The target was the Thoeris protein ThsB, a TIR-like domain-containing protein from Paenibacillus.

Target sequence: MLPPAKPYKTSLYLSCAWNDRSAFRELVALLQTCRDRGFRFDTFLLPEDHPAAGADNERSLYEAVRGKMKYCQAVLIPADAPSAYSRWINKEIIAATSEMNKPLIAVRPPDSGEPSLIVKQNADRIVGWDAEAIVQAILELSAP

Starting minibinder sequence: MSAEELIEALERFLRRLRSGESLDAAEVPRVFELMREFQRGIQNVKDEEEADRLFSRFSRIFDELIERLDRQQ

Modelled complex:
Amino acid sequence: MLPPAKPYKTSLYLSCAWNDRSAFRELVALLQTCRDRGFRFDTFLLPEDHPAAGADNERSLYEAVRGKMKYCQAVLIPADAPSAYSRWINKEIIAATSEMNKPLIAVRPPDSGEPSLIVKQNADRIVGWDAEAIVQAILELSAP
Amino acid sequence: MSAEELIEALERFLRRLRSGESLDAAEVPRVFELMREFQRGIQNVKDEEEADRLFSRFSRIFDELIERLDRQQ
Repeated sequence: MLPPAKPYKTSLYLSCAWNDRSAFRELVALLQTCRDRGFRFDTFLLPEDHPAAGADNERSLYEAVRGKMKYCQAVLIPADAPSAYSRWINKEIIAATSEMNKPLIAVRPPDSGEPSLIVKQNADRIVGWDAEAIVQAILELSAP
Repeated sequence: MSAEELIEALERFLRRLRSGESLDAAEVPRVFELMREFQRGIQNVKDEEEADRLFSRFSRIFDELIERLDRQQ
């Protein structure tokens, strides 16, 4: 049984590593199956074509990540992110666990491998590909 | 610790990994704590050009540390 839904939408930072179109759409669709039980959410992410993604200045990328994340109540990352996105996901992990102290939830895609070390050391929760488990983690970790 | 001192501490860990040494279980959480301390401290660096240089140096060390630590697990 899901915890009681909040009276307002839960703002979710979705890692750029979900930007494989099928993985991103599948995650959103999975979460939407809980709308009938009152789970309301918005998603936020930096697009791959964001100006900071091509910047020579690494601090600009990090600040863009921070700027979006600060308006979110939880951060969802794929637990086994491909190496092509490791530059992004690693900065997202450190931003979430630093001064902003956002709940960091790592979600294991179907048939995924072992979570990376940075995920295992820093995620507040690692959950499987299950809508109720993911929503429960979000609501429990983002509660006041 | 200053941002520069935090970078130097991280570089010492990186040199050990580059030499083939593995970090023990107590050292891995320390590496991540130093990274977080750097992120908190960099916000106090007023000179934008200095902050950019320090962050670029940190980012290169950070990426290599994570890659090497992941390989040892």

All structures and binding effects described here were predicted by a model, and experiments might show something different.

## Design 1: Asp52→Thr

Asp52→Thr, in helix 3 of the binder, scored about level with the starting design, which remained the current lead. The aspartate had formed a hydrogen bond with target Asn57 and a salt bridge with target Arg59, whereas threonine merely rested against Asn57. These polar bonds therefore seemed dispensable, at least when another small residue took the position.

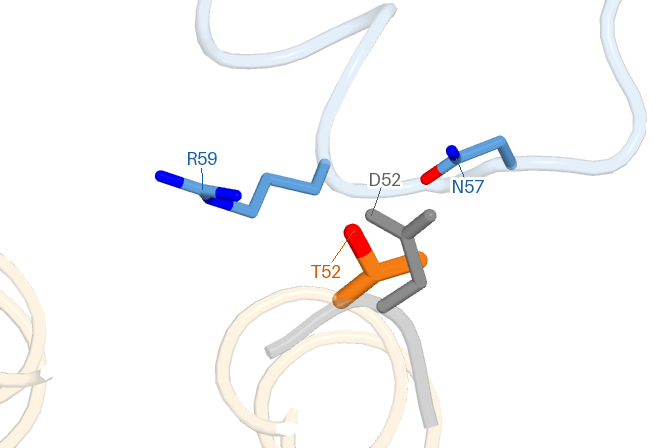
Asp52→Thr near target Asn57 and Arg59, with the old side chain in gray, the new one in orange and the target's residues in blue. Dashes in these pictures mark polar contacts in a single prediction; the text goes by what most predictions agree on, which may be fewer bonds.

## Design 2: Phe55→Trp

With Phe55→Trp in helix 3, the modelled interface improved, and this design became the current lead. Tryptophan lay against the same target residues as phenylalanine: Glu58, Arg59 and Tyr62. Its larger ring probably covered that patch more fully. Contacts also shifted elsewhere, with binder Arg36 gaining a hydrogen bond to target Thr97.

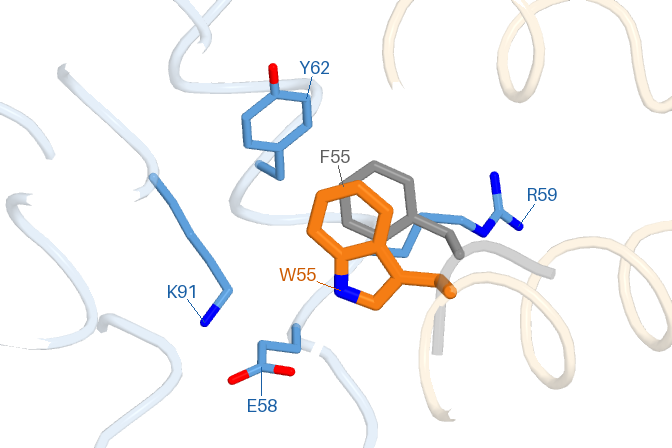
Phe55→Trp with target Glu58, Arg59, Tyr62 and Lys91.

## Design 3: Arg36→Lys

The helix 2 mutation Arg36→Lys scored below the current lead. Arginine had hydrogen-bonded to target Thr97 and Asn122 while lying against Thr97 and Ser98. Lysine kept the Ser98 and Asn122 contacts but lost Thr97. Because the charge was unchanged, the difference may have come from arginine's broad guanidinium group, which can donate hydrogen bonds to well-separated partners.

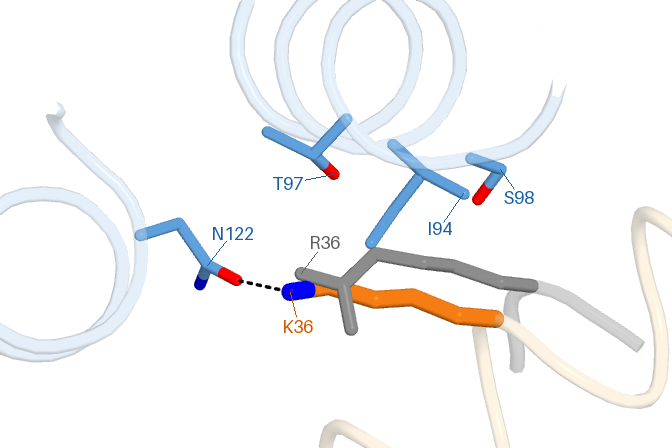
Arg36→Lys with target Ile94, Thr97, Ser98 and Asn122.

## Design 4: Glu48→Asp

Glu48→Asp, in helix 3, left the prediction essentially unchanged and was not carried forward. Both acids formed a salt bridge with target Arg59. Aspartate is shorter by a methylene group, but the long, flexible arginine could presumably make up the distance.

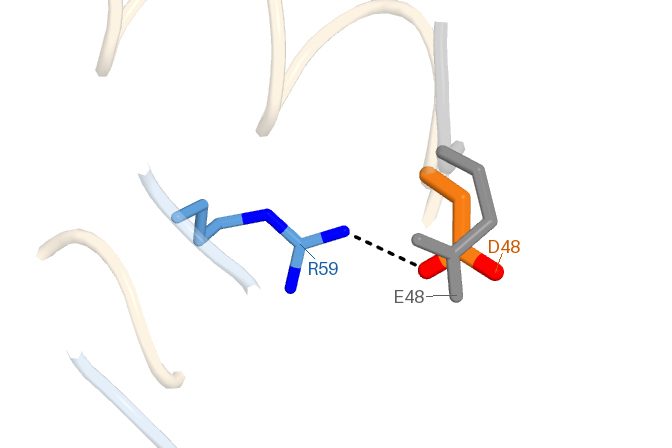
Glu48→Asp beside target Arg59.

## Design 5: Arg36→Met

Arg36→Met came out far behind the current lead in the prediction. Methionine still touched target Ser98 but lacked the hydrogen bonds to Thr97 and Asn122, and binder Arg40 and Gln43 lost their contacts with target Glu99. The order of arginine, then lysine, then methionine suggested that this position benefited from hydrogen-bond donors, and perhaps from positive charge as well.

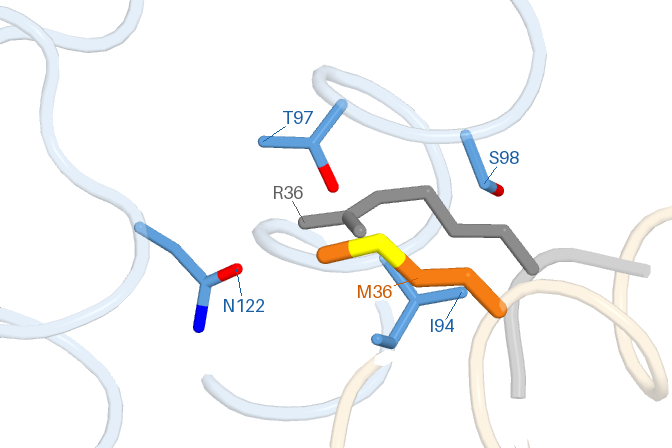
Arg36→Met with target Ile94, Thr97, Ser98 and Asn122.

## Design 6: Asp70→Leu

Asp70→Leu, near the end of helix 3, was predicted to destabilize the complex. Aspartate had touched target Ser116 and accepted a hydrogen bond from the backbone of Leu117. Leucine, which cannot form that bond, instead met target Ala84, Tyr85 and Ile118. These contacts apparently fell short of replacing it, even though binder Gln73 picked up hydrogen bonds to the nearby target backbone.

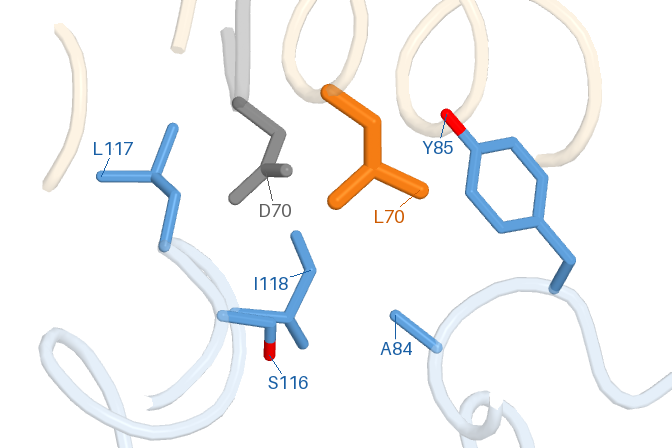
Asp70→Leu with target Ala84, Tyr85, Ser116, Leu117 and Ile118.

## Design 7: Ile42→Arg

Ile42→Arg in helix 2 made the design less likely to bind, by the model. Isoleucine had only grazed target Arg59. Arginine reached target Tyr62 and formed salt bridges with Glu63 and Glu99, but also approached the positively charged target Arg66. That repulsion, together with the loss of contact between binder Arg36 and target Thr97, may have outweighed the new attractions.

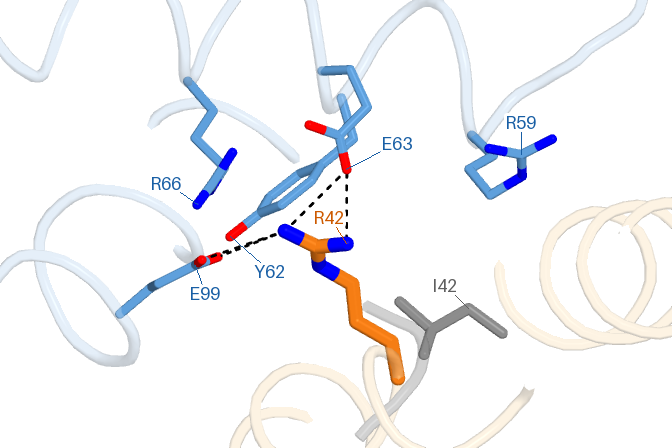
Ile42→Arg among target Arg59, Tyr62, Glu63, Arg66 and Glu99.

## Design 8: Asp63→Trp

Asp63→Trp, in helix 3, scored far below the current lead. The aspartate had formed salt bridges with target Arg87 and Lys91. The model could not place the mutant reliably, so its new contacts were unknown. A plausible reading was that a bulky, neutral ring suited this basic patch much less well than a small acid.

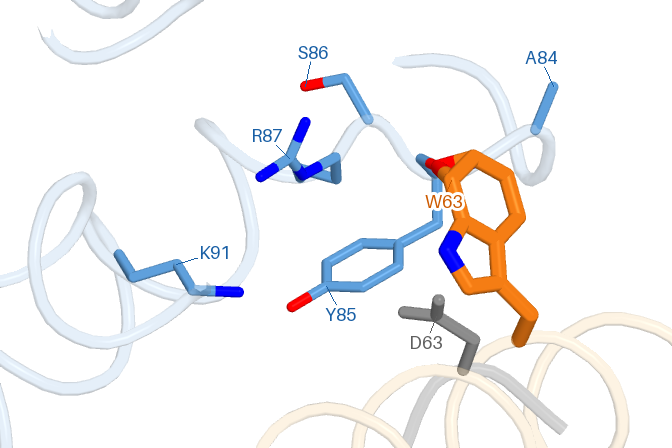
Asp63→Trp with target Ala84, Tyr85, Ser86, Arg87 and Lys91.

## Design 9: Asp52→Phe

With Asp52→Phe, the modelled interface deteriorated sharply. The salt bridge to target Arg59 gave way to simple contact with the ring, and binder Arg36 left target Thr97 and Ser98 for the backbone of Gln121. Threonine had given up the same salt bridge in the starting design without penalty, so the bulk of phenylalanine was a likelier cause than the missing charge.

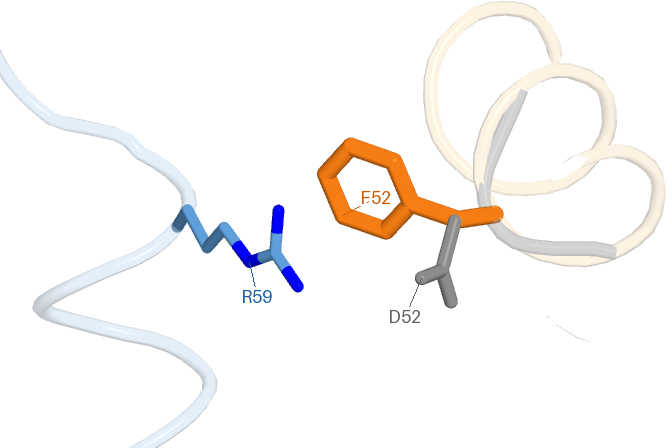
Asp52→Phe beside target Arg59, with the old binder laid onto the new pose.

## Design 10: Trp55→Lys

Trp55→Lys was much less likely to bind than the current lead, by the model. Tryptophan had spread across target Glu58, Arg59 and Tyr62, while the lysine mutant had no dependable predicted arrangement. Taken with the earlier preference for tryptophan over phenylalanine, this suggested a need for broad aromatic surface, which a slender, charged chain could not supply.

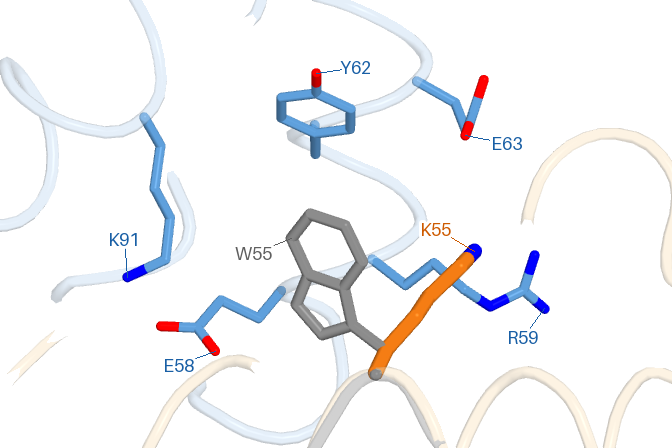
Trp55→Lys laid onto the earlier design's pose, with target Glu58, Arg59, Tyr62, Glu63 and Lys91.

## Design 11: Ser59→Lys

Ser59→Lys in helix 3 was predicted to destabilize the complex severely. Serine had hydrogen-bonded to target Glu58 and Lys91. Lysine contacted target Tyr85 instead, and the binder shifted on the target, its Arg36 losing Thr97 and Ser98. Although target Glu58 offered an opposite charge, the site probably lacked room for a long side chain, and target Lys91 may have repelled it.

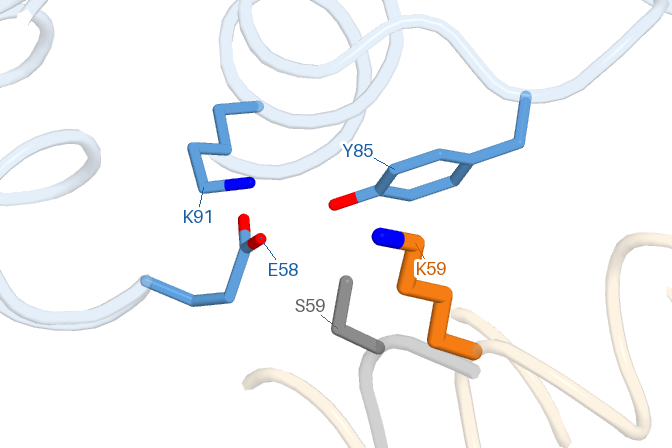
Ser59→Lys with target Glu58, Tyr85 and Lys91.

## Design 12: Gln43→Glu

Gln43→Glu in helix 2 came out ahead in the prediction and joined Trp55 in the current lead. Glutamine had hydrogen-bonded to target Arg66 and Glu99. Glutamate, similar in shape but charged, formed a salt bridge with Arg66, which may have accounted for the gain. Other contacts moved too: binder Phe58, Phe62 and Leu69 met target Ile94, Ile118 and Leu117, respectively, while binder Arg36 left target Thr97 and Ser98. Those Arg36 contacts were evidently not essential in every setting.

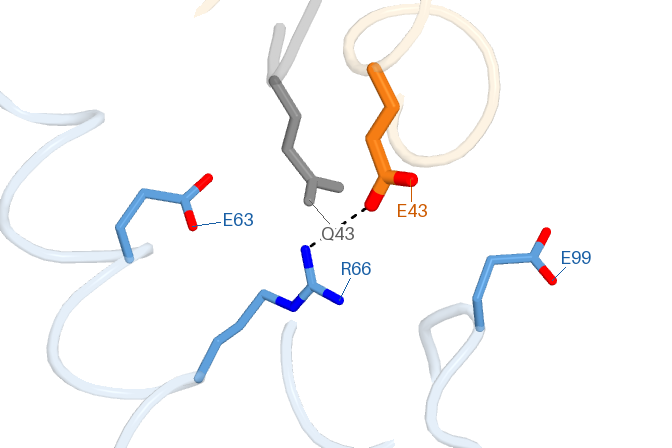
Gln43→Glu with target Glu63, Arg66 and Glu99.

## Design 13: Ala51→Lys

Ala51→Lys, in helix 3, scored above the current lead and was carried forward with Glu43 and Trp55. Like alanine, lysine lay against target Arg59, but it brought a like charge close to it. Binder Phe62 gained contact with target Asn90, while hydrogen bonds from binder Asp52 to target Asn57 and from binder Ser59 to target Glu58 disappeared. The contacts did not explain the improvement.

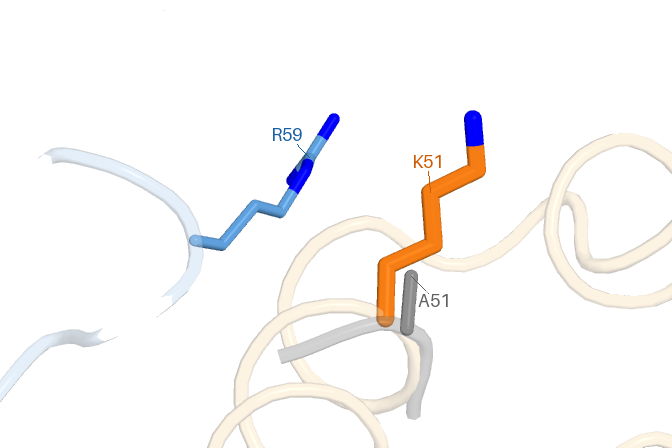
Ala51→Lys beside target Arg59.

## Design 14: Asp70→Leu

Asp70→Leu, now made alongside Glu43 and Lys51, fell far behind the current lead in the prediction. The hydrogen bond to the backbone of target Leu117 was again lost, and leucine touched only Ala84 and Tyr85. Binder Phe58 and Phe62 also parted from target Ile94 and Ile118, which may explain why the penalty was larger this time.

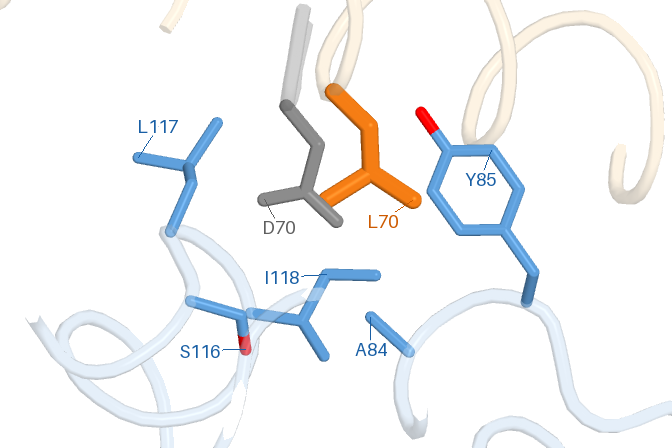
Asp70→Leu near target Ala84, Tyr85, Ser116, Leu117 and Ile118.

## Design 15: Glu48→Trp

Glu48→Trp caused the modelled interface to deteriorate greatly. Glutamate had held target Arg59 in a salt bridge, whereas tryptophan scarcely brushed it. Since aspartate had been tolerated here, negative charge seemed more important than exact length. The acid may also have helped offset the positive charge of nearby binder Lys51.

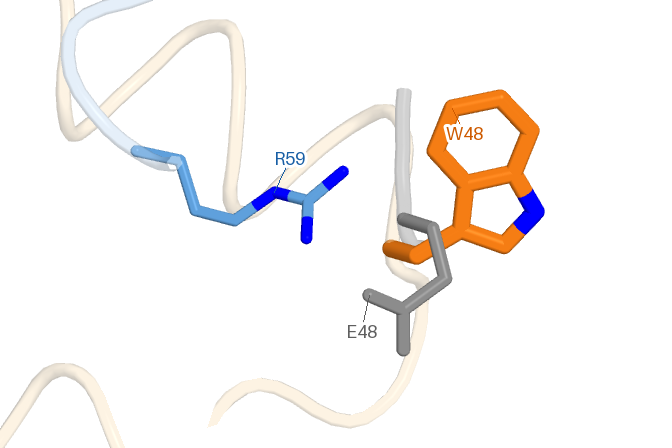
Glu48→Trp beside target Arg59.

## Design 16: Asp70→Met

Asp70→Met scored below the current lead. Methionine settled against target Pro82, Ser83 and Ile118 but gave up the hydrogen bond to the Leu117 backbone. Both a branched and a flexible nonpolar residue had now fallen short here, pointing to the lost polar bond as the common cause.

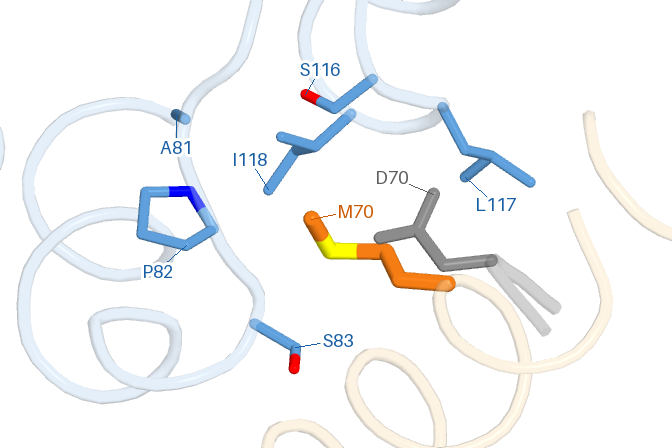
Asp70→Met with target Ala81, Pro82, Ser83, Ser116, Leu117 and Ile118.

## Design 17: Met35→Ile

Met35→Ile, in helix 2, was predicted to destabilize the complex strongly. Both residues contacted target Ile94. Elsewhere, binder Ser59 lost its hydrogen bond to target Lys91, and binder Arg36 returned to target Thr97 and Ser98. The shorter, β-branched isoleucine may have fitted less well, but the contacts gave no clear account of so large an effect.

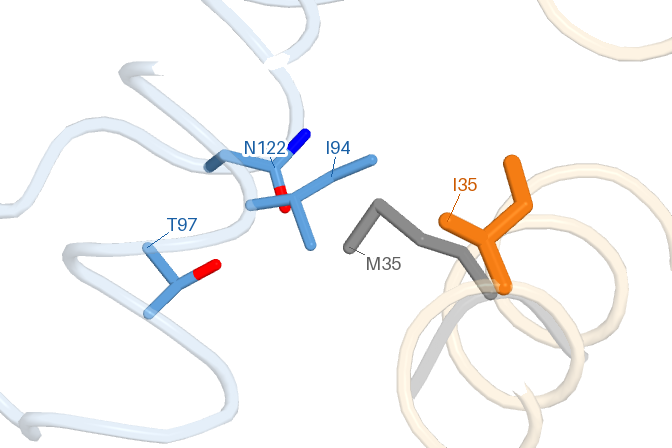
Met35→Ile with target Ile94, Thr97 and Asn122.

## Design 18: Gln39→Tyr

Gln39→Tyr in helix 2 came out far behind the current lead in the prediction. Glutamine had lain against target Tyr62 and Ile94 and hydrogen-bonded to Tyr62. Tyrosine touched both, reached Ala95, and bonded to the Lys91 backbone instead. Meanwhile, binder Phe58, Ser59 and Phe62 lost their respective contacts with target Ile94, Lys91 and Ile118. The larger ring may have made its own contacts at the expense of those on helix 3.

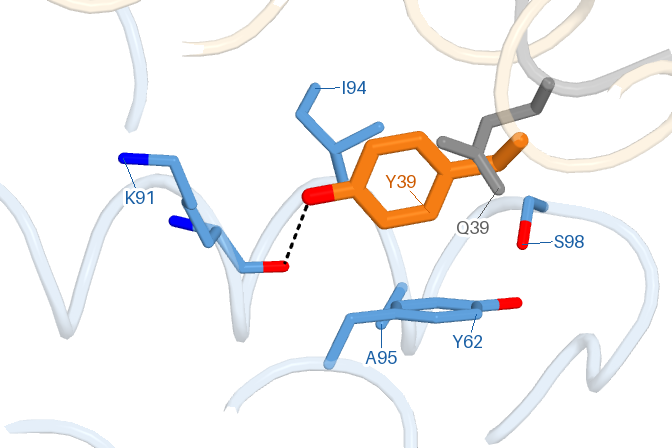
Gln39→Tyr with target Tyr62, Lys91, Ile94, Ala95 and Ser98.

## The final design and what the predictions favored

The best design overall was Design 13, carrying Gln43→Glu + Ala51→Lys + Phe55→Trp. It scored far above the start, and its interface was predicted with confidence.

Final sequence: MSAEELIEALERFLRRLRSGESLDAAEVPRVFELMREFQRGIENVKDEEEKDRLWSRFSRIFDELIERLDRQQ

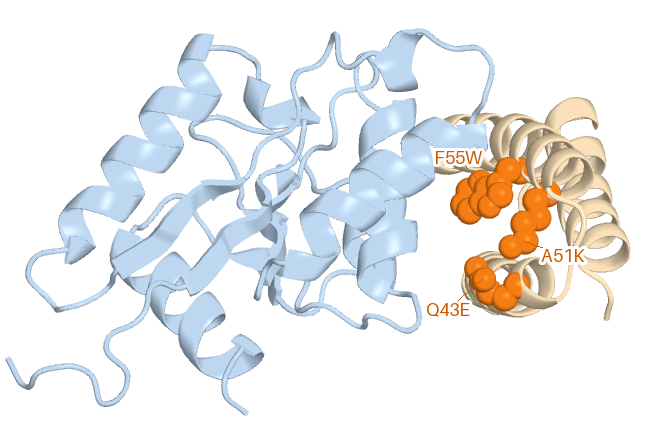
The whole final complex, with the target in pale blue, the binder in pale orange and the side chains that differ from the start as orange spheres.

The predictions favored a nonpolar face spanning binder helices 2 and 3. A large aromatic residue at position 55, best of all tryptophan, covered target Arg59 and Tyr62. Binder Met35, Phe58 and Phe62 gathered around target Ile94, while binder Val28, Phe32, Ile66 and Leu69 covered the target's Leu117 and Ile118 region. Of these latter groups only Met35 was varied, and it was strongly preferred to isoleucine.

Around that face, the model favored well-matched polar residues on the binder: an acid at 48 for target Arg59, glutamine at 39 for Tyr62, a small serine at 59 for Lys91, and aspartate at 70 for the Leu117 backbone. It also preferred Arg36 and Glu43, although their contacts did not persist in the final model, as well as Asp63, which ended up hydrogen-bonded to target Asn90. The preference for binder Lys51 remained unexplained.

The changes to avoid, by these predictions, were aromatic bulk at binder positions 39, 48, 52 and 63, nonpolar residues at 36 and 70, and long, positively charged side chains at 42, 55 and 59.